Mutating a nanobody against a NifU domain

The target was the NIF system FeS cluster assembly NifU N-terminal domain-containing protein from Coriobacteriia.

Target sequence: MRIDDEAILSRAERPARKGFAGGFDAAARGDNPFCGDQLEVRVAVLPGADGAPVIERAAFDGYACTLCAACADALLEHAEGMRVRDAAELSLDDVLALWGGLEVGRTRRGCVELPLVVLKRALVLLQ

Starting nanobody, numbered sequentially: EVQLVESGGGLVQAGGSLRLSCVASGITIGNYAMAWYRQPPGNERDWVATILRHSINYADSVKGRFTVSRDNAKNTLYLQMNSLEPEDTATYYCWDLRNKIWGQGTLVTVSS

Structure prediction before any mutation:
């Protein structure tokens, strides 16, 4: 899948998880100086069956390019319902797989990585 | 052990429809991410769609013609294929993103 594919563009146009509403338990910010993206991720958790936290809700906001916004929205949808410790182990390959192994050049790699990095940063605060 | 078994493939004329099934065992598929891929003869495996908890990402080539769904009571993922074209001829595979397991595939041949 290429950066300008309709699935990427469609999700970036109306991201379901953009914007903060309600309470959250952790937040983190990050930026990508290569493309100028600035992203905040907020996470709310509930205790799981063993007392370990499970992601109940995740949202993002900031100044994000098309690719960053689409990847953030899909990543956070995927992360909801995961144990915090499992979400903390997500890899870039896992993010790319949400799009069928999205191919990005090295100059755009940071746009795909930023949502993952910021999510993981927020999850550190919950562990 | 997790296993995925596809079925429903066959020969269909262009413009026709076909529904593929992917039955999971060893897991409950629930709301976890699952995908369909296809491999045209002599070509690499191409992504078709990924179903997430609340949404579906489709490849541009199939959007509007193909629909992914799941039936948790039957532990089954579906691919409804409408308005089939000869370019849709491929072996179709389901993929479990969590366990990283492929099914065995089911062949779809679309004749002109």
């Amino acid at each position: 899948m290429r950066i300008d594919d309709e699935a990427i563009l469609s999700r970036a146009e109306r991201p379901a998880r953009k914007g903060f509403a309600g309470g959250f338990d952790a937040a983190a910010r990050g930026d990508n100086p290569f493309c100028g993206d600035q992203l905040e991720v907020r996470v709310a958790v509930l205790p799981g069956a063993d007392g370990a936290p499970v992601i109940e809700r995740a949202a993002f906001d900031g100044y994000a390019c098309t690719l960053c916004a689409a990847c953030a929205d899909a990543l956070l949808e995927h992360a909801e319902g995961m144990r915090v410790r499992d979400a903390a182990e997500l890899s870039l390959d896992d993010v790319l797989a949400l799009w069928g192994g999205l191919e990005v050049g090295r100059t755009r790699r940071g746009c795909v990585e930023l949502p993952l990095v910021v999510l993981k940063r927020a999850l550190v605060l919950l562990q | 052990e997790v296993q995925l078994v596809e079925s429903g493939g066959g020969l269909v004329q262009a413009g026709g429809s076909l529904r593929l099934s992917c039955v999971a065992s060893g897991i409950t598929i629930g709301n976890y991410a699952m995908a369909w891929y296809r491999q045209p003869p002599g070509n690499e495996r191409d992504w078709v769609a990924t179903i997430l908890r609340h949404s579906i990402n489709y490849a541009d080539s199939v959007k509007g013609r193909f629909t992914v769904s799941r039936d948790n009571a039957k532990n089954t993922l579906y691919l409804q294929m409408n308005s089939l074209e000869p370019e849709d001829t491929a072996t179709y595979y389901c993929w479990d993103l969590r366990n990283k397991i492929w099914g065995q595939g089911t062949l779809v041949t679309v004749s002109s």

All structures and outcomes here came from computation, so any stated change in affinity is a prediction rather than a measurement.

The first trial was R53D in the nanobody's CDR2, where the arginine only grazed the target's E77, E80 and G81. Predicted affinity fell sharply. The variant could not be placed reliably on the target, probably because it brought a negative charge close to two glutamates.

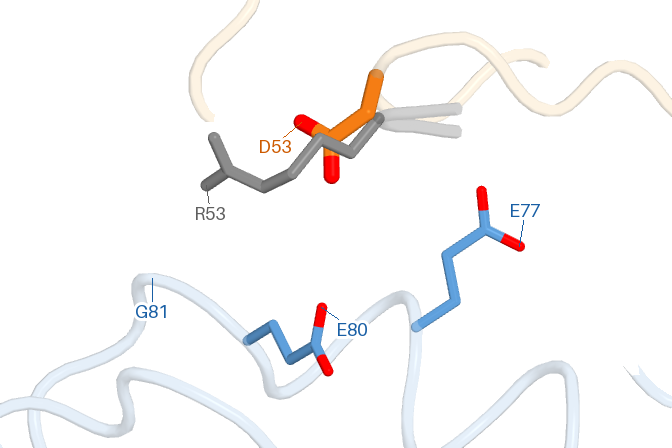
R53D overlaid on the earlier design's pose near target E77, E80 and G81, with the old side chain gray, the new one orange and target residues blue. Throughout, dashed lines are the polar contacts of just the one model drawn; a bond that most other predictions lack is treated as absent in the text.

Trial 2 was L97F in CDR3, where the leucine rested against the target's A97. This was predicted to be beneficial. The phenylalanine kept that contact and also reached the target's L98, so the larger ring likely covered more of this nonpolar helical surface. The variant became the best design so far.

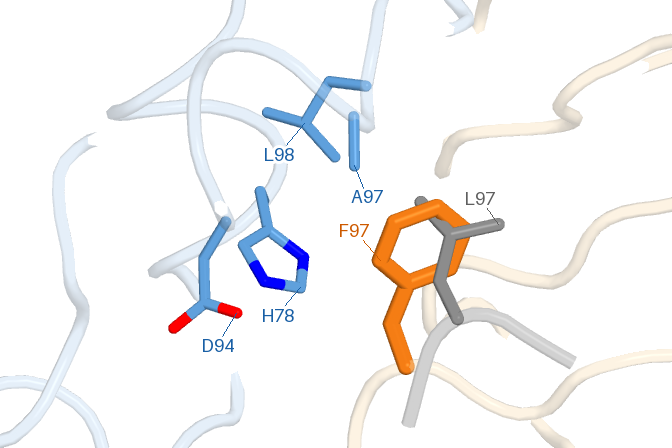
L97F with target H78, D94, A97 and L98.

Trial 3, A33Y, replaced a CDR1 alanine that sat against the target's H78. The mutation was computed to be strongly unfavorable and was dropped. No dependable binding mode emerged, which suggested that a spot close enough for a methyl group to touch the target had no room for a tyrosine.

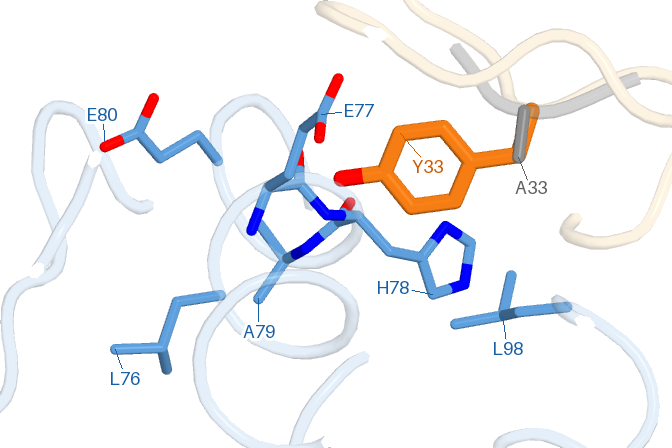
A33Y overlaid on the earlier design's pose, with target residues L76 through E80 and L98.

In trial 4, L52Y changed a CDR2 leucine that leaned on the target's E77. The variant was expected to be a much weaker binder. Its position on the target was uncertain, perhaps because the long, rigid ring could not fit where the leucine met the helix.

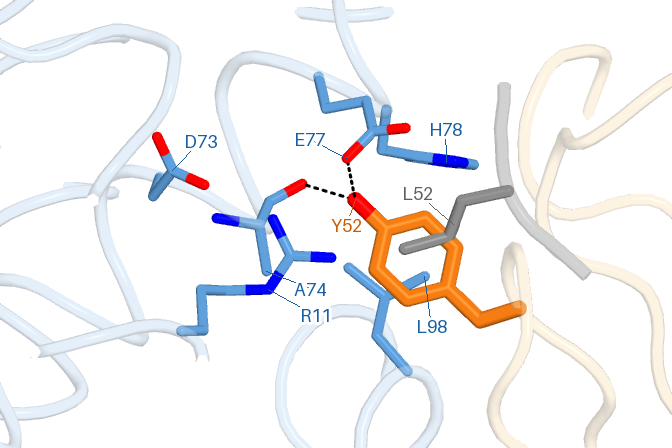
L52Y with target R11, D73, A74, E77, H78 and L98.

Trial 5 was K100Q, at a CDR3 lysine that formed a salt bridge with the target's D94. Predicted affinity dropped steeply, and no convincing complex was found. Glutamine can hydrogen bond but carries no charge, so the ion pair was probably an important anchor. The lysine stayed.

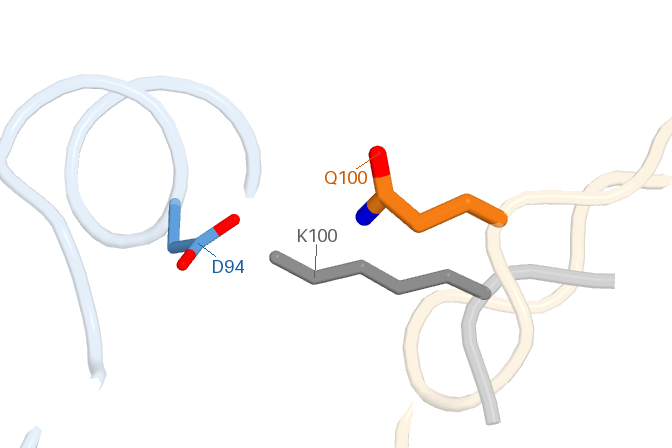
K100Q with target D94.

Trial 6 was Y32N in CDR1, where the tyrosine lay against the target's G81 and hydrogen bonded to its backbone. The change was computed to be favorable. The asparagine made no lasting target contact, but the nanobody's R98 now bonded to that backbone and touched the target's M82. Removing the ring may have let CDR3 settle closer. The best design so far now carried Y32N/L97F.

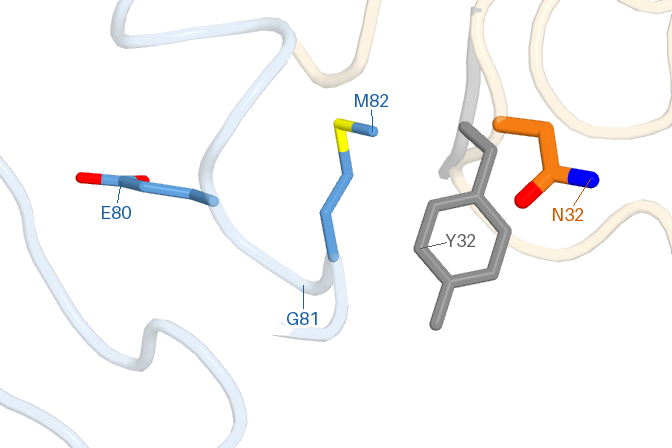
Y32N with target E80, G81 and M82.

Trial 7, N57I, altered a CDR2 asparagine that hydrogen bonded to the backbone of the target's L98 and contacted its W99. Predicted affinity rose substantially. The isoleucine kept the tryptophan contact without the hydrogen bond, and a salt bridge between nanobody K63 and target D5 also disappeared. A compact hydrophobic group apparently suited the surface beside W99 well enough to outweigh both losses. N57I was carried forward with the two earlier mutations.

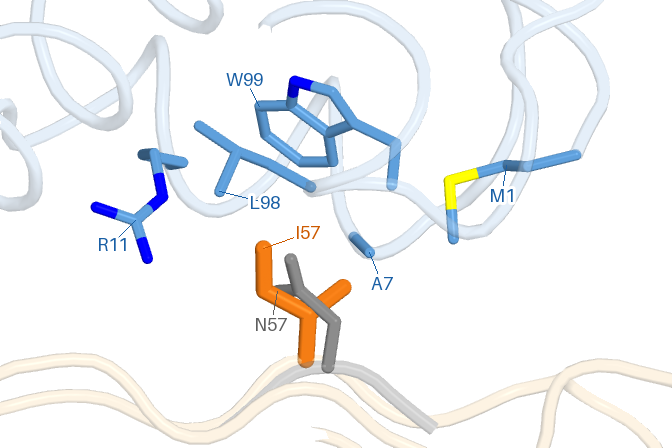
N57I with target M1, A7, R11, L98 and W99.

Trial 8 was H54K in CDR2, where the histidine made a backbone hydrogen bond to the target's E77. The swap was predicted to be neutral. Lysine made the same bond, as one might expect of a main-chain interaction, and its charge found no salt bridge. The histidine was retained.

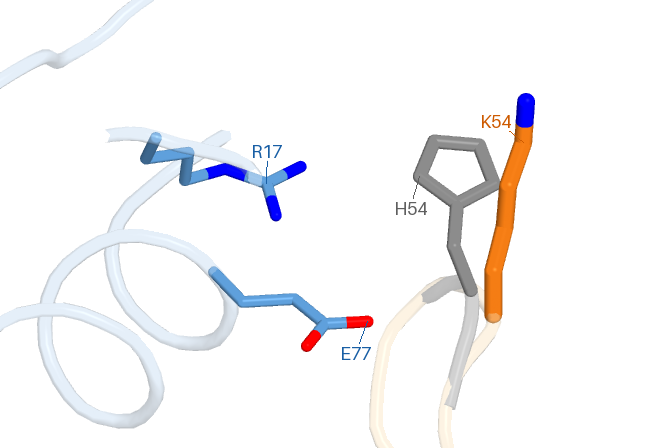
H54K with target R17 and E77.

In trial 9, T50K replaced a CDR2 threonine that touched the target's L98 and hydrogen bonded to its backbone. This was predicted to be severely deleterious. The modelling did not settle on a trustworthy arrangement. A long, charged side chain was probably unable to reproduce the short hydroxyl's bond in such close quarters.

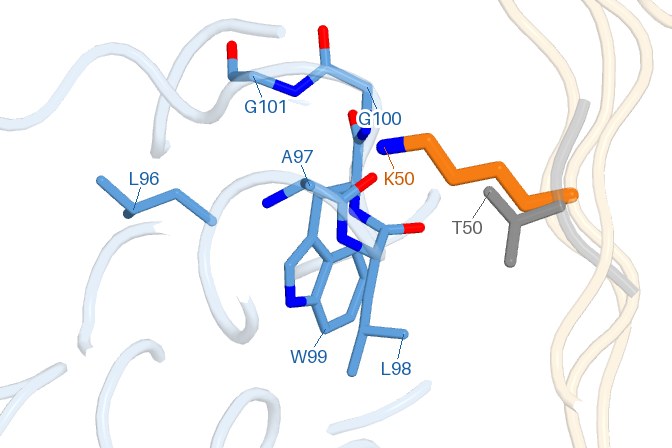
T50K overlaid on the earlier design's pose, with target residues L96 through G101.

Trial 10 was Y58R, at a CDR2 tyrosine that only brushed the target's M1. Predicted affinity was essentially unchanged. The arginine made equally marginal contact, suggesting that this position lay too far out to matter much, and the mutation was not kept.

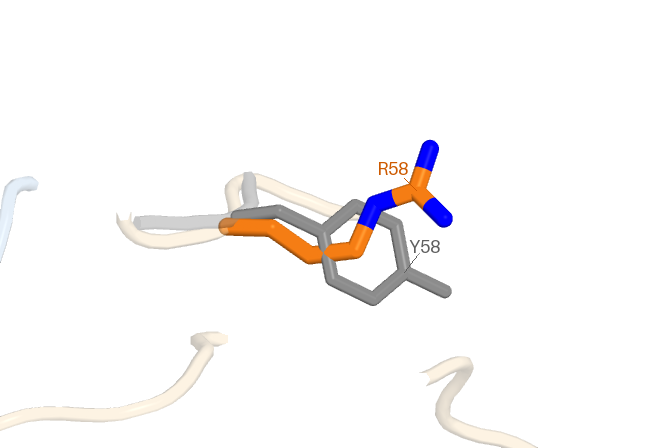
Y58R, with no target residue close enough to be drawn.

Trial 11, I57Y, changed the CDR2 isoleucine that rested on the target's W99. The result was expected to be a far weaker binder than the best design so far. Yet the tyrosine touched the target's M1, A7 and W99 and hydrogen bonded to its R11, while the nanobody's L52 lost contact with target A74. The ring may have won its extra contacts by pushing CDR2 out of a better fit.

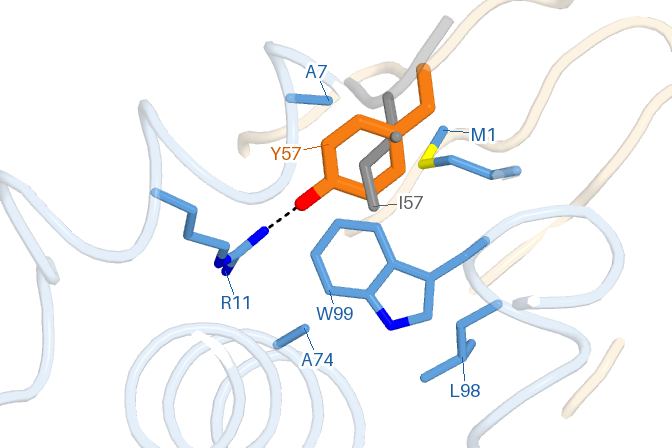
I57Y with target M1, A7, R11, A74, L98 and W99.

Trial 12 applied L52Y again, now with Y32N and N57I present and the leucine touching both A74 and E77 of the target. It was computed to be highly unfavorable. As before, the variant had no well-defined placement. The same result in two backgrounds supported the idea that the site was too tight for tyrosine.

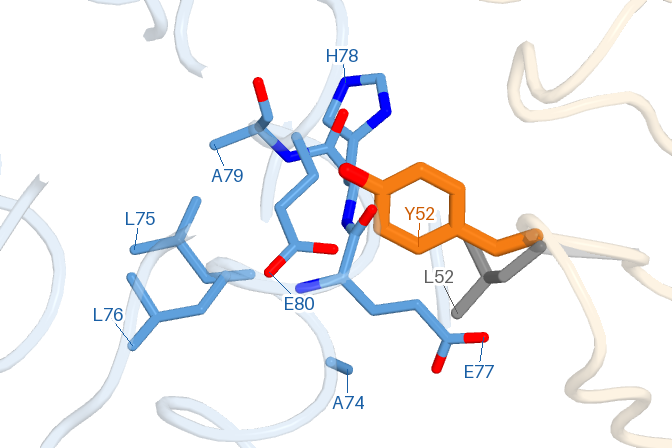
L52Y overlaid on the earlier design's pose, with target residues A74 through E80.

Trial 13 was S55T in CDR2. The serine hydrogen bonded to the target's R11 and E77, with a further backbone bond to E77. Predicted affinity held about level. Threonine preserved these bonds and added some packing against the glutamate, so the shared hydroxyl seemed to matter more than the extra methyl. Serine remained in place.

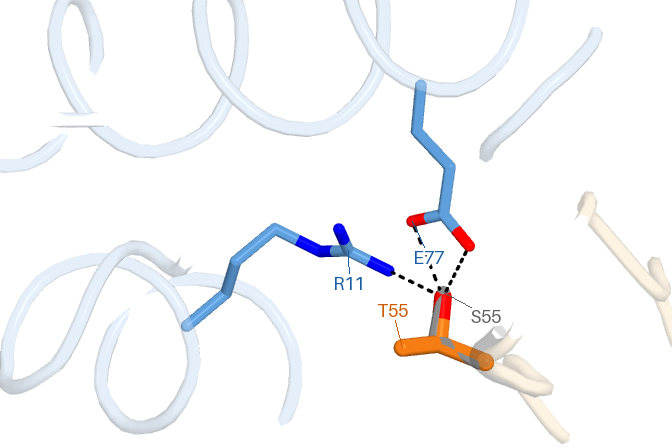
S55T with target R11 and E77.

Trial 14, S55F, changed the same serine, with its hydrogen bonds to target R11 and E77. This mutation was predicted to be deleterious. The phenylalanine lay against the target's R11, A74 and E77 but made none of those bonds. The nanobody's H54 gained contact with target A16 and E77, including a hydrogen bond to the latter, while its L52 lost touch with E77. The new contacts apparently did not compensate for removing a hydroxyl from between two charged residues.

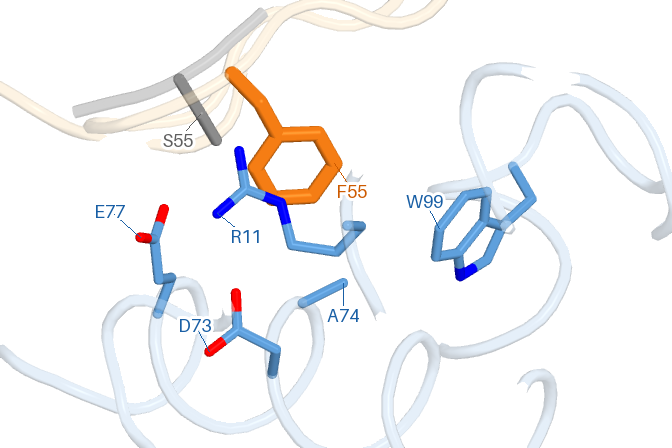
S55F with target R11, D73, A74, E77 and W99.

Trial 15 was T50V, at the CDR2 threonine that contacted the target's L98 and bonded to its backbone. Predicted affinity fell by a large margin. Valine still touched L98 but could not make the hydrogen bond. The nanobody's W47 lost contact with target M1 and W99, and its S55 lost the backbone bond to E77, although its I57 gained contact with M1. Since valine is nearly the same shape as threonine, the hydroxyl probably helped hold this whole face in register.

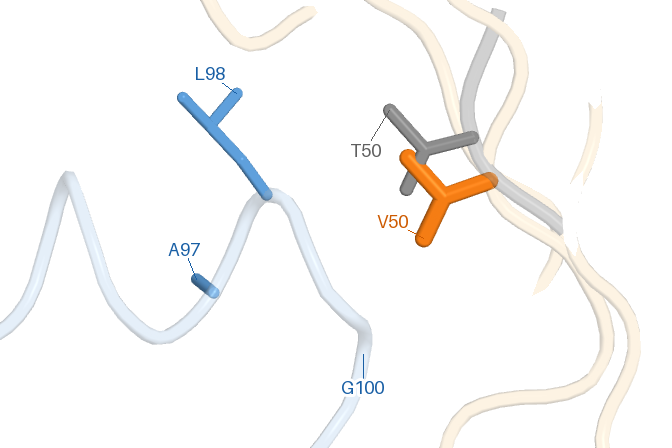
T50V with target A97, L98 and G100.

In trial 16, I57D replaced the CDR2 isoleucine beside the target's W99. The variant was expected to be a weaker binder. The aspartate touched target A7 and W99, hydrogen bonded to W99 and formed a salt bridge with R11. Elsewhere, nanobody Y37 reached target G100, and nanobody D60 touched target D5 and bonded to the backbone of E6, but nanobody T50 no longer packed against target L98. The cost of stripping water from a carboxylate may have exceeded these gains, consistent with isoleucine also outperforming asparagine here.

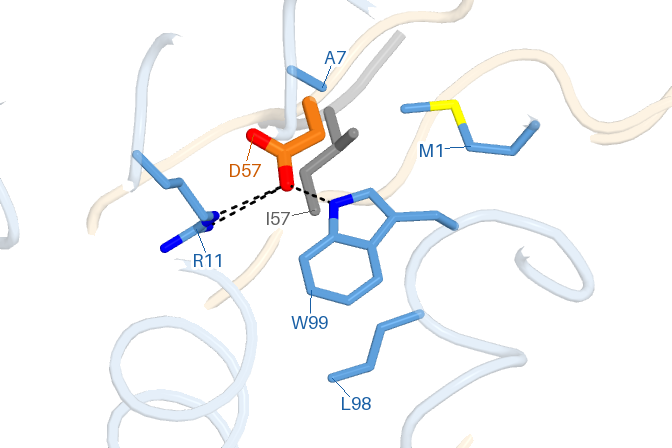
I57D with target M1, A7, R11, L98 and W99.

The best design overall was Y32N/N57I/L97F. It had a confidently modelled interface and was expected to be a much stronger binder than the starting nanobody.

Final sequence: EVQLVESGGGLVQAGGSLRLSCVASGITIGNNAMAWYRQPPGNERDWVATILRHSIIYADSVKGRFTVSRDNAKNTLYLQMNSLEPEDTATYYCWDFRNKIWGQGTLVTVSS

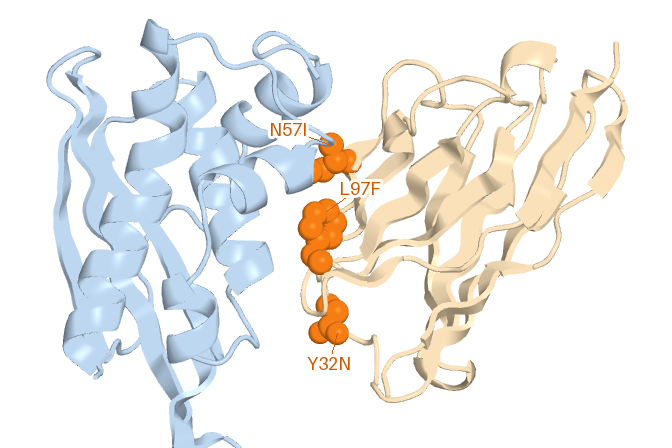
The whole final complex, with the target pale blue, the nanobody pale orange and the side chains that differ from the start as orange spheres.

The predictions favored hydrophobic side chains of the right size on the target's A97, L98 and W99: phenylalanine at nanobody position 97 and a compact isoleucine at 57. The framework's W47 also covered target M1, W99 and G100, though it was never varied. Around these, the predictions favored specific polar anchors on the nanobody: threonine at 50 for the backbone of target L98, serine or threonine at 55 for target R11 and E77, and lysine at 100 for target D94.

Near the target's A74, E77 and H78, the preferred nanobody residues were alanine at 33, leucine at 52 and arginine at 53. Asparagine beat tyrosine at 32, perhaps by making room for nanobody R98, which ended up paired with target D86. Positions 54 and 58 each tolerated the one substitution tried.

The changes to avoid, according to the predictions, were tyrosine at nanobody positions 33, 52 and 57, aspartate at 53 or 57, and removal of the hydroxyls at 50 and 55 or the charge at 100. Extra contacts were a poor guide when they came at the expense of the existing fit.